User: How does a nanobody hold a helical surface that puts a greasy pocket right beside a crowd of arginines? Oily side chains suit the pocket but do nothing for the charges, and acidic ones do the reverse. The target is a bacterial four helix bundle protein.
Target sequence: MDRGQHSGLSPQRWAAFSTGQQVLMIANEMNRSRKLLGRSDVAGLRRSYERVLALIDLTIGCSGRRPFRRELLRWRDLPAALYLESSPEAADHDQALRVLLTLSTEAYPQIELWLHSSRPCAVS
Starting nanobody: QVQLQESGGGLVQAGGSLRLSCAASGSFFSILFMDWDRQAPGKQRELVATIFEDGSTAYADSVKGRFTISRDNAKNTVYLQMNSLKPEDTAVYYCNAHGFDSDDWLSSYWGQGTQVTVSS

Folding the sequences together gives this model.
Amino acid sequence: MDRGQHSGLSPQRWAAFSTGQQVLMIANEMNRSRKLLGRSDVAGLRRSYERVLALIDLTIGCSGRRPFRRELLRWRDLPAALYLESSPEAADHDQALRVLLTLSTEAYPQIELWLHSSRPCAVS
Amino acid sequence: QVQLQESGGGLVQAGGSLRLSCAASGSFFSILFMDWDRQAPGKQRELVATIFEDGSTAYADSVKGRFTISRDNAKNTVYLQMNSLKPEDTAVYYCNAHGFDSDDWLSSYWGQGTQVTVSS
């Protein structure tokens, strides 16, 4: 019916993904934020964390499993704190990403790819 | 504004093949995933295939092994290769894109649809 041929992303459509797929899409948004840390584009960094928060909030609203939903609510505090900080630290960001990836067995192997190194980023 | 244009539909005999295209234009900030739905006469719209930003894919059971979704990032275009077509694949096929638009709204966009008719 909508002649603009768009709408808000359906929670039912998002809920059809596995928890691993949801976590990995949030992790990809975290990676975009990571590329902005320590740069001059402070407004862009804040908008990138807003996108992370939008996805985690959608995921929380769709979660029917109470232990997973509780873990998501606890996790949300980490990007929220990064968003509120005037100069978020890369170490805090990387720890938040590590915790996120542990929330799903499908996403857990990405810890090896993204964060297993003791050095998060050589030049940031 | 995100705009989607489907093409490649038409009439084909059972056992034949078609390739649908979906060209995306406009101001995208980021696309999380794209998919194809279809709606047959008198039926509810159903999800057919999804491609995620990382290139992974998912398919409805009714099309697994026969349909392939793919993406050409250089052309900002998603394809649905449909092989071994059956009369029950007859439907209007819709392309959808899901992600953050230029105003950072988490949104879904869809095209006008393209008719696929499979004759026996």
Which residues face each other at the start?

Expert: Numbers run sequentially along each chain. In CDR1, binder F33 fills a pocket formed by target L9, R13, W14, F17 and M25, with F52 of CDR2 beside it on F17, Q21 and M25. L32 and F100 cover target L55, and F100 also reaches R51 and A54. Acids answer the arginines: D35 pairs with R13, E53 with R32, and D104 with R47 and R51. Late in CDR3, L106 and S108 pair backbone to backbone with target L9 and S7. All of this, effects included, is what a structure prediction model expects, and real binding may differ.

User: Take that start as the reference. What do the CDR3 mutations L106W and Y109R do together?

Expert: This mutant is far less likely to bind, by the model. In the reference, L106 packs on target L9 and L55, and Y109 lies on H6. The mutant has no reliable pose, so its new contacts can't be read. Tryptophan is perhaps too big for leucine's place, though Y109R changes at the same time.

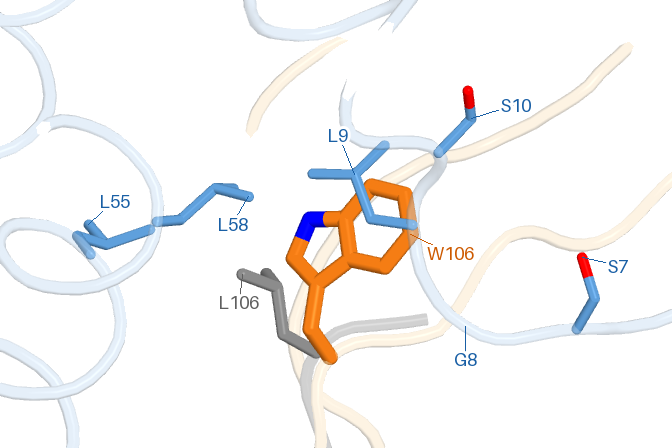
L106W near target L9, L55 and L58, with the old side chain in gray, the new one in orange and the target's residues in blue. These views use one predicted model apiece and draw its polar contacts as dashes; the discussion ignores those that don't recur across predictions.

User: And F100Y, L106G and Y109N, on the same reference?

Expert: The model makes this one far less likely to bind as well. F100 covers target R51, A54 and L55, L106 covers L9 and L55, and Y109 covers H6. Glycine has no side chain to pack, which probably costs oily contact, but the pose is too uncertain to divide the blame.

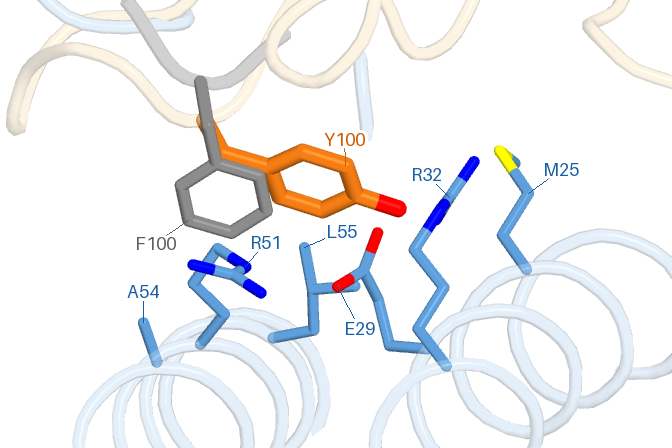
F100Y beside target R51, A54 and L55.

User: What about two small changes, S107T and S108A?

Expert: Small as they are, binding becomes far less likely by the model. A108 keeps the backbone pairing with target S7, and T107 now packs on H6. Elsewhere F100 lets go of A54, and W110 loses its backbone bond to Q5. Those losses fit a weaker interface, but don't clearly explain so large a drop.

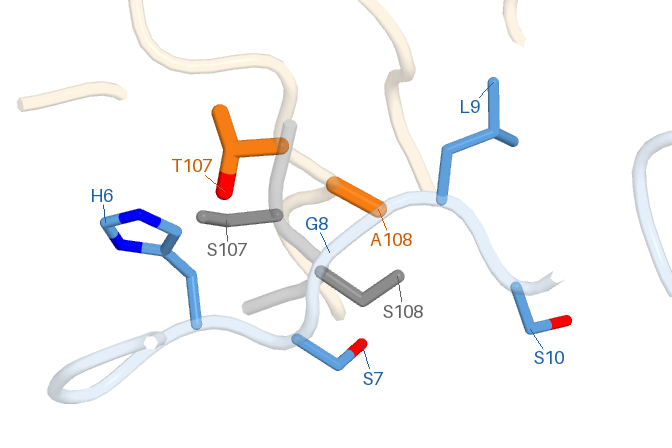
S107T and S108A alongside target H6, S7 and L9.

User: H98K and S108R put two basic residues into CDR3. How does that mutant fare?

Expert: Its predicted chance of binding falls steeply. H98 rests on target L9 in the reference, and S108 pairs with S7 through its backbone. No trustworthy pose shows where the new side chains go. More positive charge on a surface rich in arginine is a likely handicap.

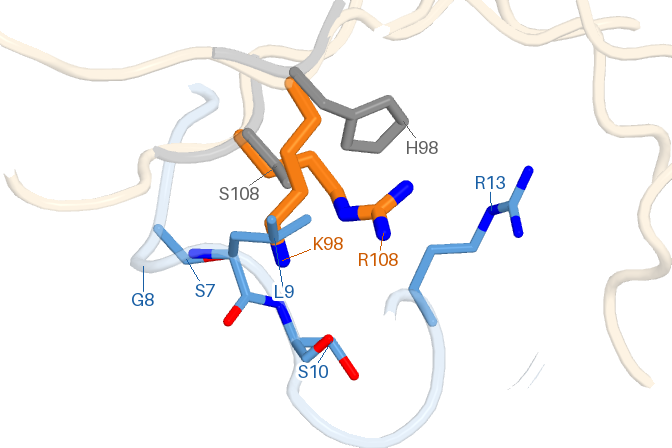
H98K and S108R near target S7, L9 and R13.

User: L32Y in CDR1 with S102W in CDR3?

Expert: Far less likely to bind, by the model. L32 packs on target L55, while S102 only grazes R47. Both replacements are much larger, so crowding is a plausible cause, but the model can't settle on a pose that would show it.

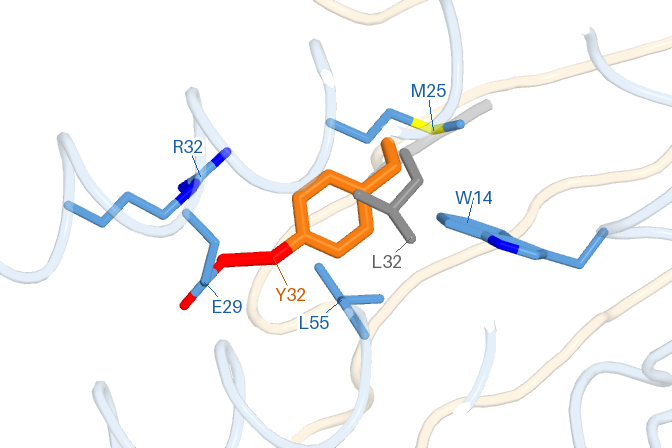
L32Y near target E29, R32 and L55.

User: L32V and F33Y are gentler. Does the reference tolerate them?

Expert: By the model it doesn't: this mutant too is far less likely to bind. L32 touches L55, and F33 sits in the pocket of L9, R13, W14, F17 and M25. Tyrosine's hydroxyl may be unwelcome among those mostly oily neighbors. The placement is unreliable, and L32V could share the blame.

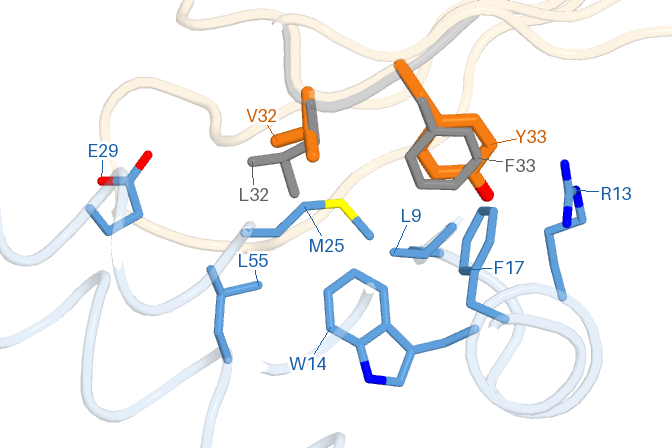
L32V and F33Y near target W14, F17, M25 and L55.

User: Now S30N, F33L and F100Q.

Expert: The model rates this mutant far less likely to bind. S30 has only marginal contact with target E29 and R32, whereas F33 and F100 are both broad packing residues. Losing two aromatic rings at once probably matters most, though no dependable pose confirms it.

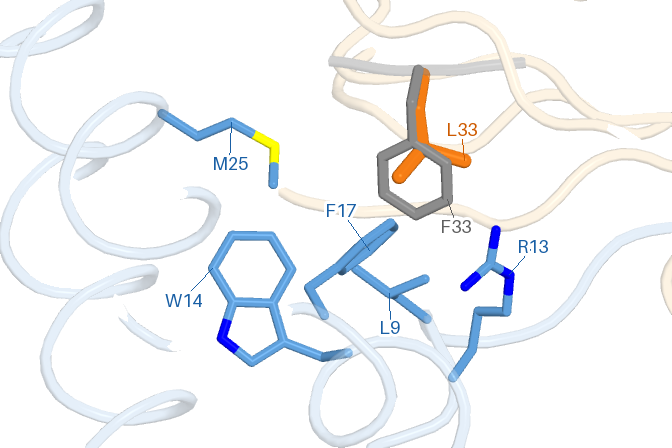
F33L in the pocket of target L9, R13, W14, F17 and M25.

User: E53L, D104E and Y109R alter the charges. What follows?

Expert: A large drop in predicted binding. E53 pairs with target R32, D104 with R47 and R51, and Y109 packs on H6. D104E keeps its negative charge, but E53L gives one up opposite an arginine, a likely loss. With no clear pose, the three mutations can't be separated.

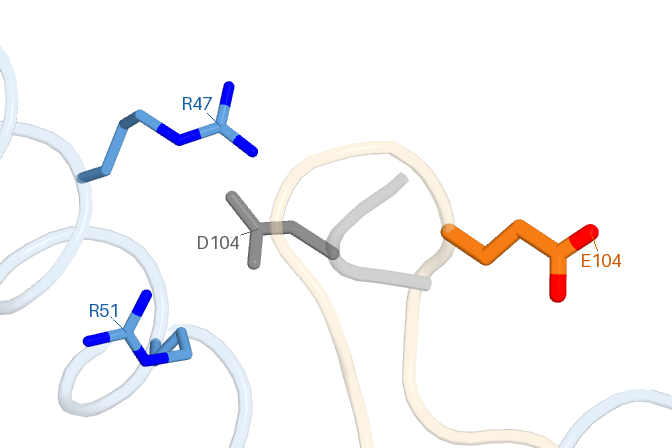
D104E facing target R47 and R51.

User: F33M with F100Q, leaving S30 alone?

Expert: Still far less likely to bind, by the model, so S30N isn't needed for a failure of this kind. Methionine is oily but lacks the flat ring that F33 offers W14 and F17, and glutamine is a polar stand-in for F100 over A54 and L55. The loss of aromatic packing is again the likely reason, without a firm pose to test it.

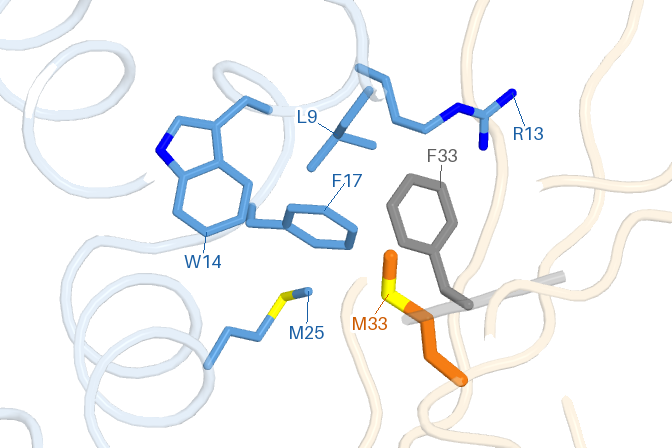
F33M among target L9, R13, W14, F17 and M25.

User: I31F in CDR1 and W105D in CDR3 change residues with no steady target contact. Does anything happen?

Expert: Yes, this mutant is more likely to bind, by the model, and becomes the new reference. The backbone of F31 now bonds to target R32, and neighboring S30 gains hydrogen bonds to E29 and R32. D105 touches nothing steadily, just as W105 didn't. The gains cluster around CDR1, which hints at I31F, but the two mutations aren't tested apart.

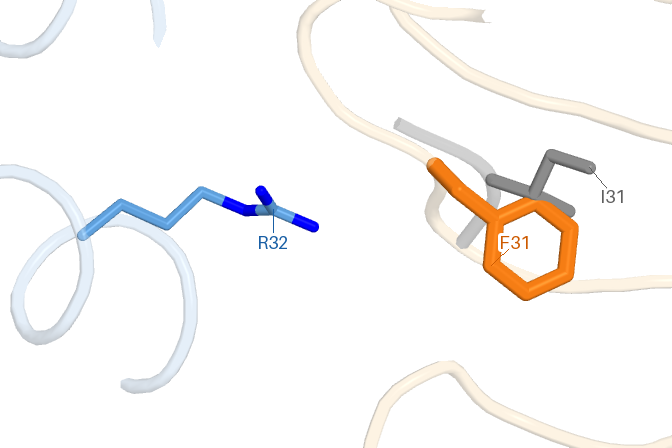
I31F near target R32.

User: On this new reference, what do L32V, F100Y and D103W do?

Expert: They make binding far less likely, by the model. L32 holds L55, F100 holds R51, A54 and L55, and D103 has no steady contact. D103W removes a negative charge near a basic surface, which may hurt, but the unreliable pose leaves the cause open.

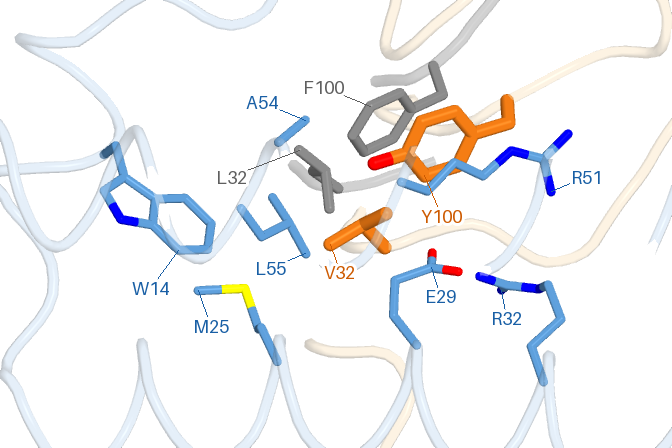
L32V and F100Y near target R51, A54 and L55.

User: F52L, F100I and Y109H?

Expert: Far less likely to bind, the model says, though here the contacts can be read. L52 still packs on target F17, Q21 and M25, and H109 still packs on H6. I100 keeps R51 and gains R32 but leaves A54 and L55, and L106 loses its backbone pairing with L9. D105 even gains a salt bridge with R47. Isoleucine's smaller, ringless side chain may cover the helix less well.

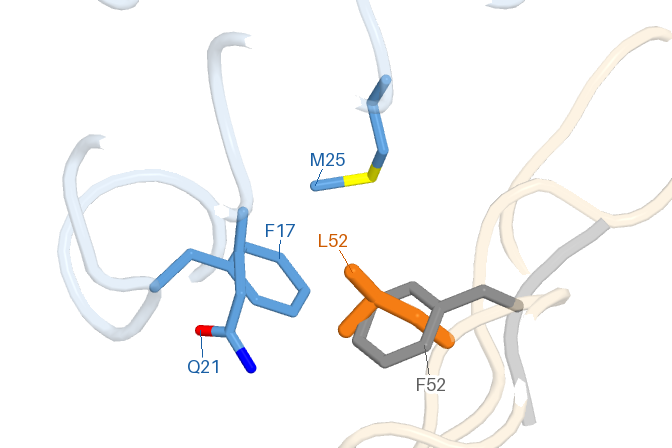
F52L against target F17, Q21 and M25.

User: F29A in CDR1, A58D in CDR2 and S102D in CDR3?

Expert: By the model this mutant is more likely to bind, and it takes over as the reference. F29 packs on target R51, and A29 hardly reaches it. In return D58, where alanine had no steady contact, hydrogen-bonds to Q21. D102 makes no steady contact. The new polar bond is a likely help, but no mutant isolates it.

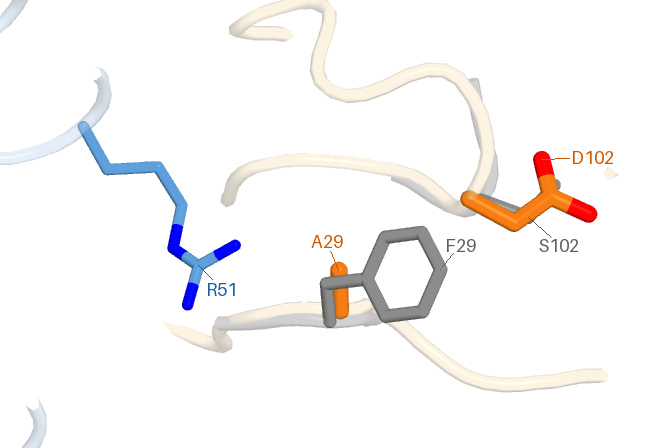
F29A and S102D, with target R51.

User: From there, F33Y, F100Y and Y109T?

Expert: Binding is far less likely, by the model. Y33 stays in the pocket but loses W14, Y100 keeps R51 while losing A54 and L55, and T109 no longer holds H6. L106 also drops its backbone pairing with L9. Swapping oily surface for hydroxyls probably weakens the packing.

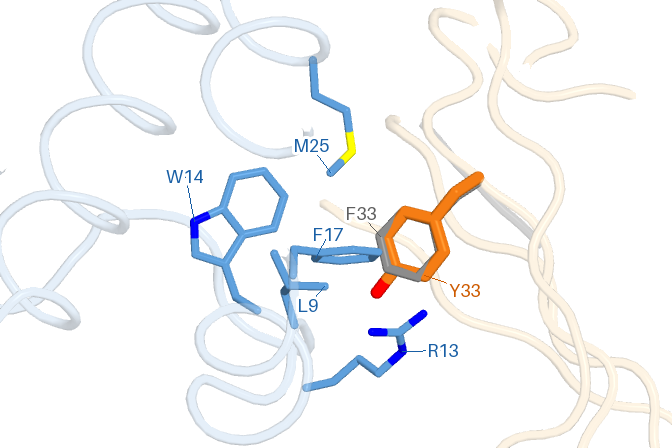
F33Y beside target L9, R13, W14, F17 and M25.

User: L32A with Y109R, leaving F33 and F100 untouched?

Expert: That mutant also becomes far less likely to bind, by the model. A32 is too short to keep L55. R109 still packs on H6, and F31 moves onto W14, M25 and L55, while F33 loses L9 and R13. The likely trouble is the gap left by leucine, though Y109R may contribute.

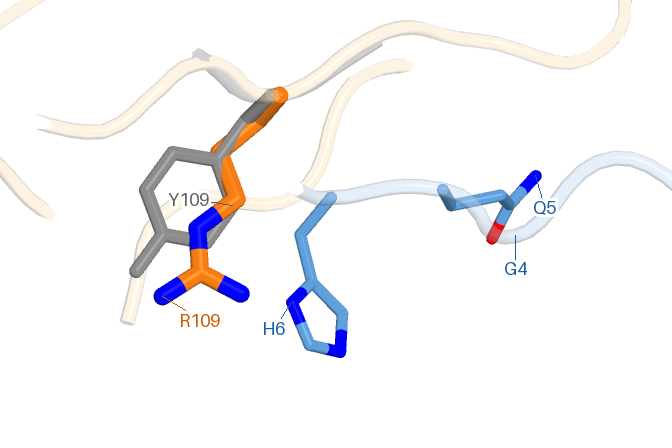
Y109R near target Q5 and H6.

User: F33Y and F100Y without any change at Y109?

Expert: The prediction is again far less likely to bind, so a change at Y109 isn't needed for the loss. Y33 keeps only W14 and F17. Y100's side chain bonds to the backbone of R51 and touches E29, but leaves A54 and L55. The new hydrogen bond apparently doesn't repay the lost oily contact.

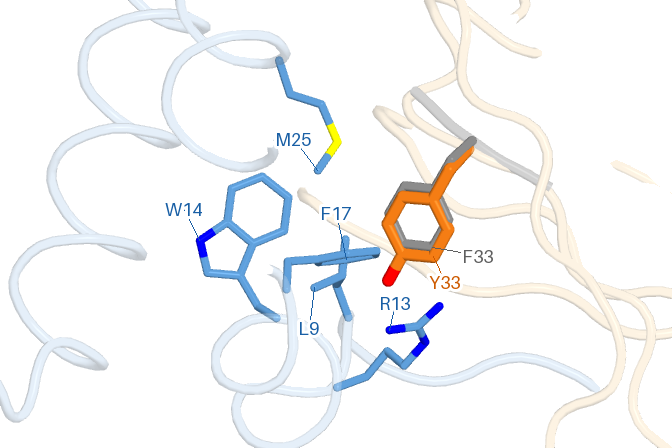
F33Y near target W14 and F17.

User: And L32R, D58P and F100V?

Expert: Far less likely to bind, by the model. The binder's new arginine pairs with target E29 but sits close to the target's own R32 and R51, and like charges repel, a probable cost. P58 loses the bond to Q21, and V100 keeps R51 but not A54 or L55.

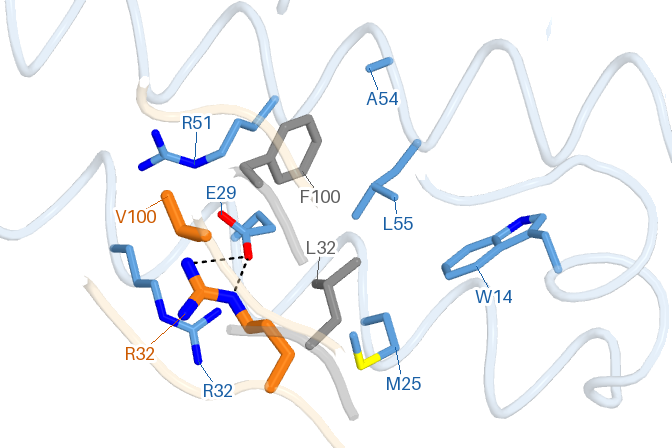
L32R and F100V near target E29, R32, R51 and L55.

User: Which design comes out best?

Expert: The reference carrying I31F, W105D, F29A, A58D and S102D. The model makes it far more likely to bind than the start.
Final sequence: QVQLQESGGGLVQAGGSLRLSCAASGSFASFLFMDWDRQAPGKQRELVATIFEDGSTDYADSVKGRFTISRDNAKNTVYLQMNSLKPEDTAVYYCNAHGFDDDDDLSSYWGQGTQVTVSS

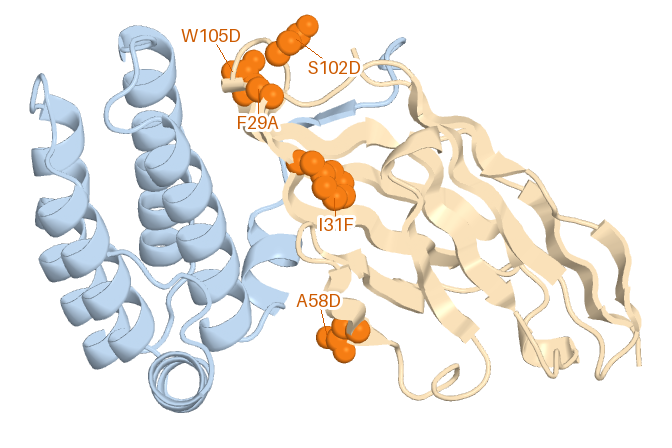
The whole final complex, with the target in pale blue, the binder in pale orange and the changed side chains as orange spheres.

User: So what does this target want from a binder?

Expert: The predictions favor a large aromatic at 33, where tyrosine, leucine and methionine appear only in mutants that fall far behind. Phenylalanine is also favored at 100, over A54 and L55, since tyrosine, glutamine, isoleucine and valine fare no better there. Leucine looks best at 32 and 106. Every one of these replacements comes with others, so the pattern is suggestive, not proof.

Around that oily core, keep acids facing the arginines: D35 to R13, E53 to R32 and D104 to R51. D58 adds a polar bond to Q21, and F31 a backbone bond to R32. At the CDR3 end, keep S108 and Y109 beside S7 and H6. Avoid adding positive charge near the arginines, shrinking the packing residues, or putting hydroxyls on the buried rings. Positions without steady contact, such as 102 and 105, accept aspartate in the improved designs, though its own share of the gain is unknown.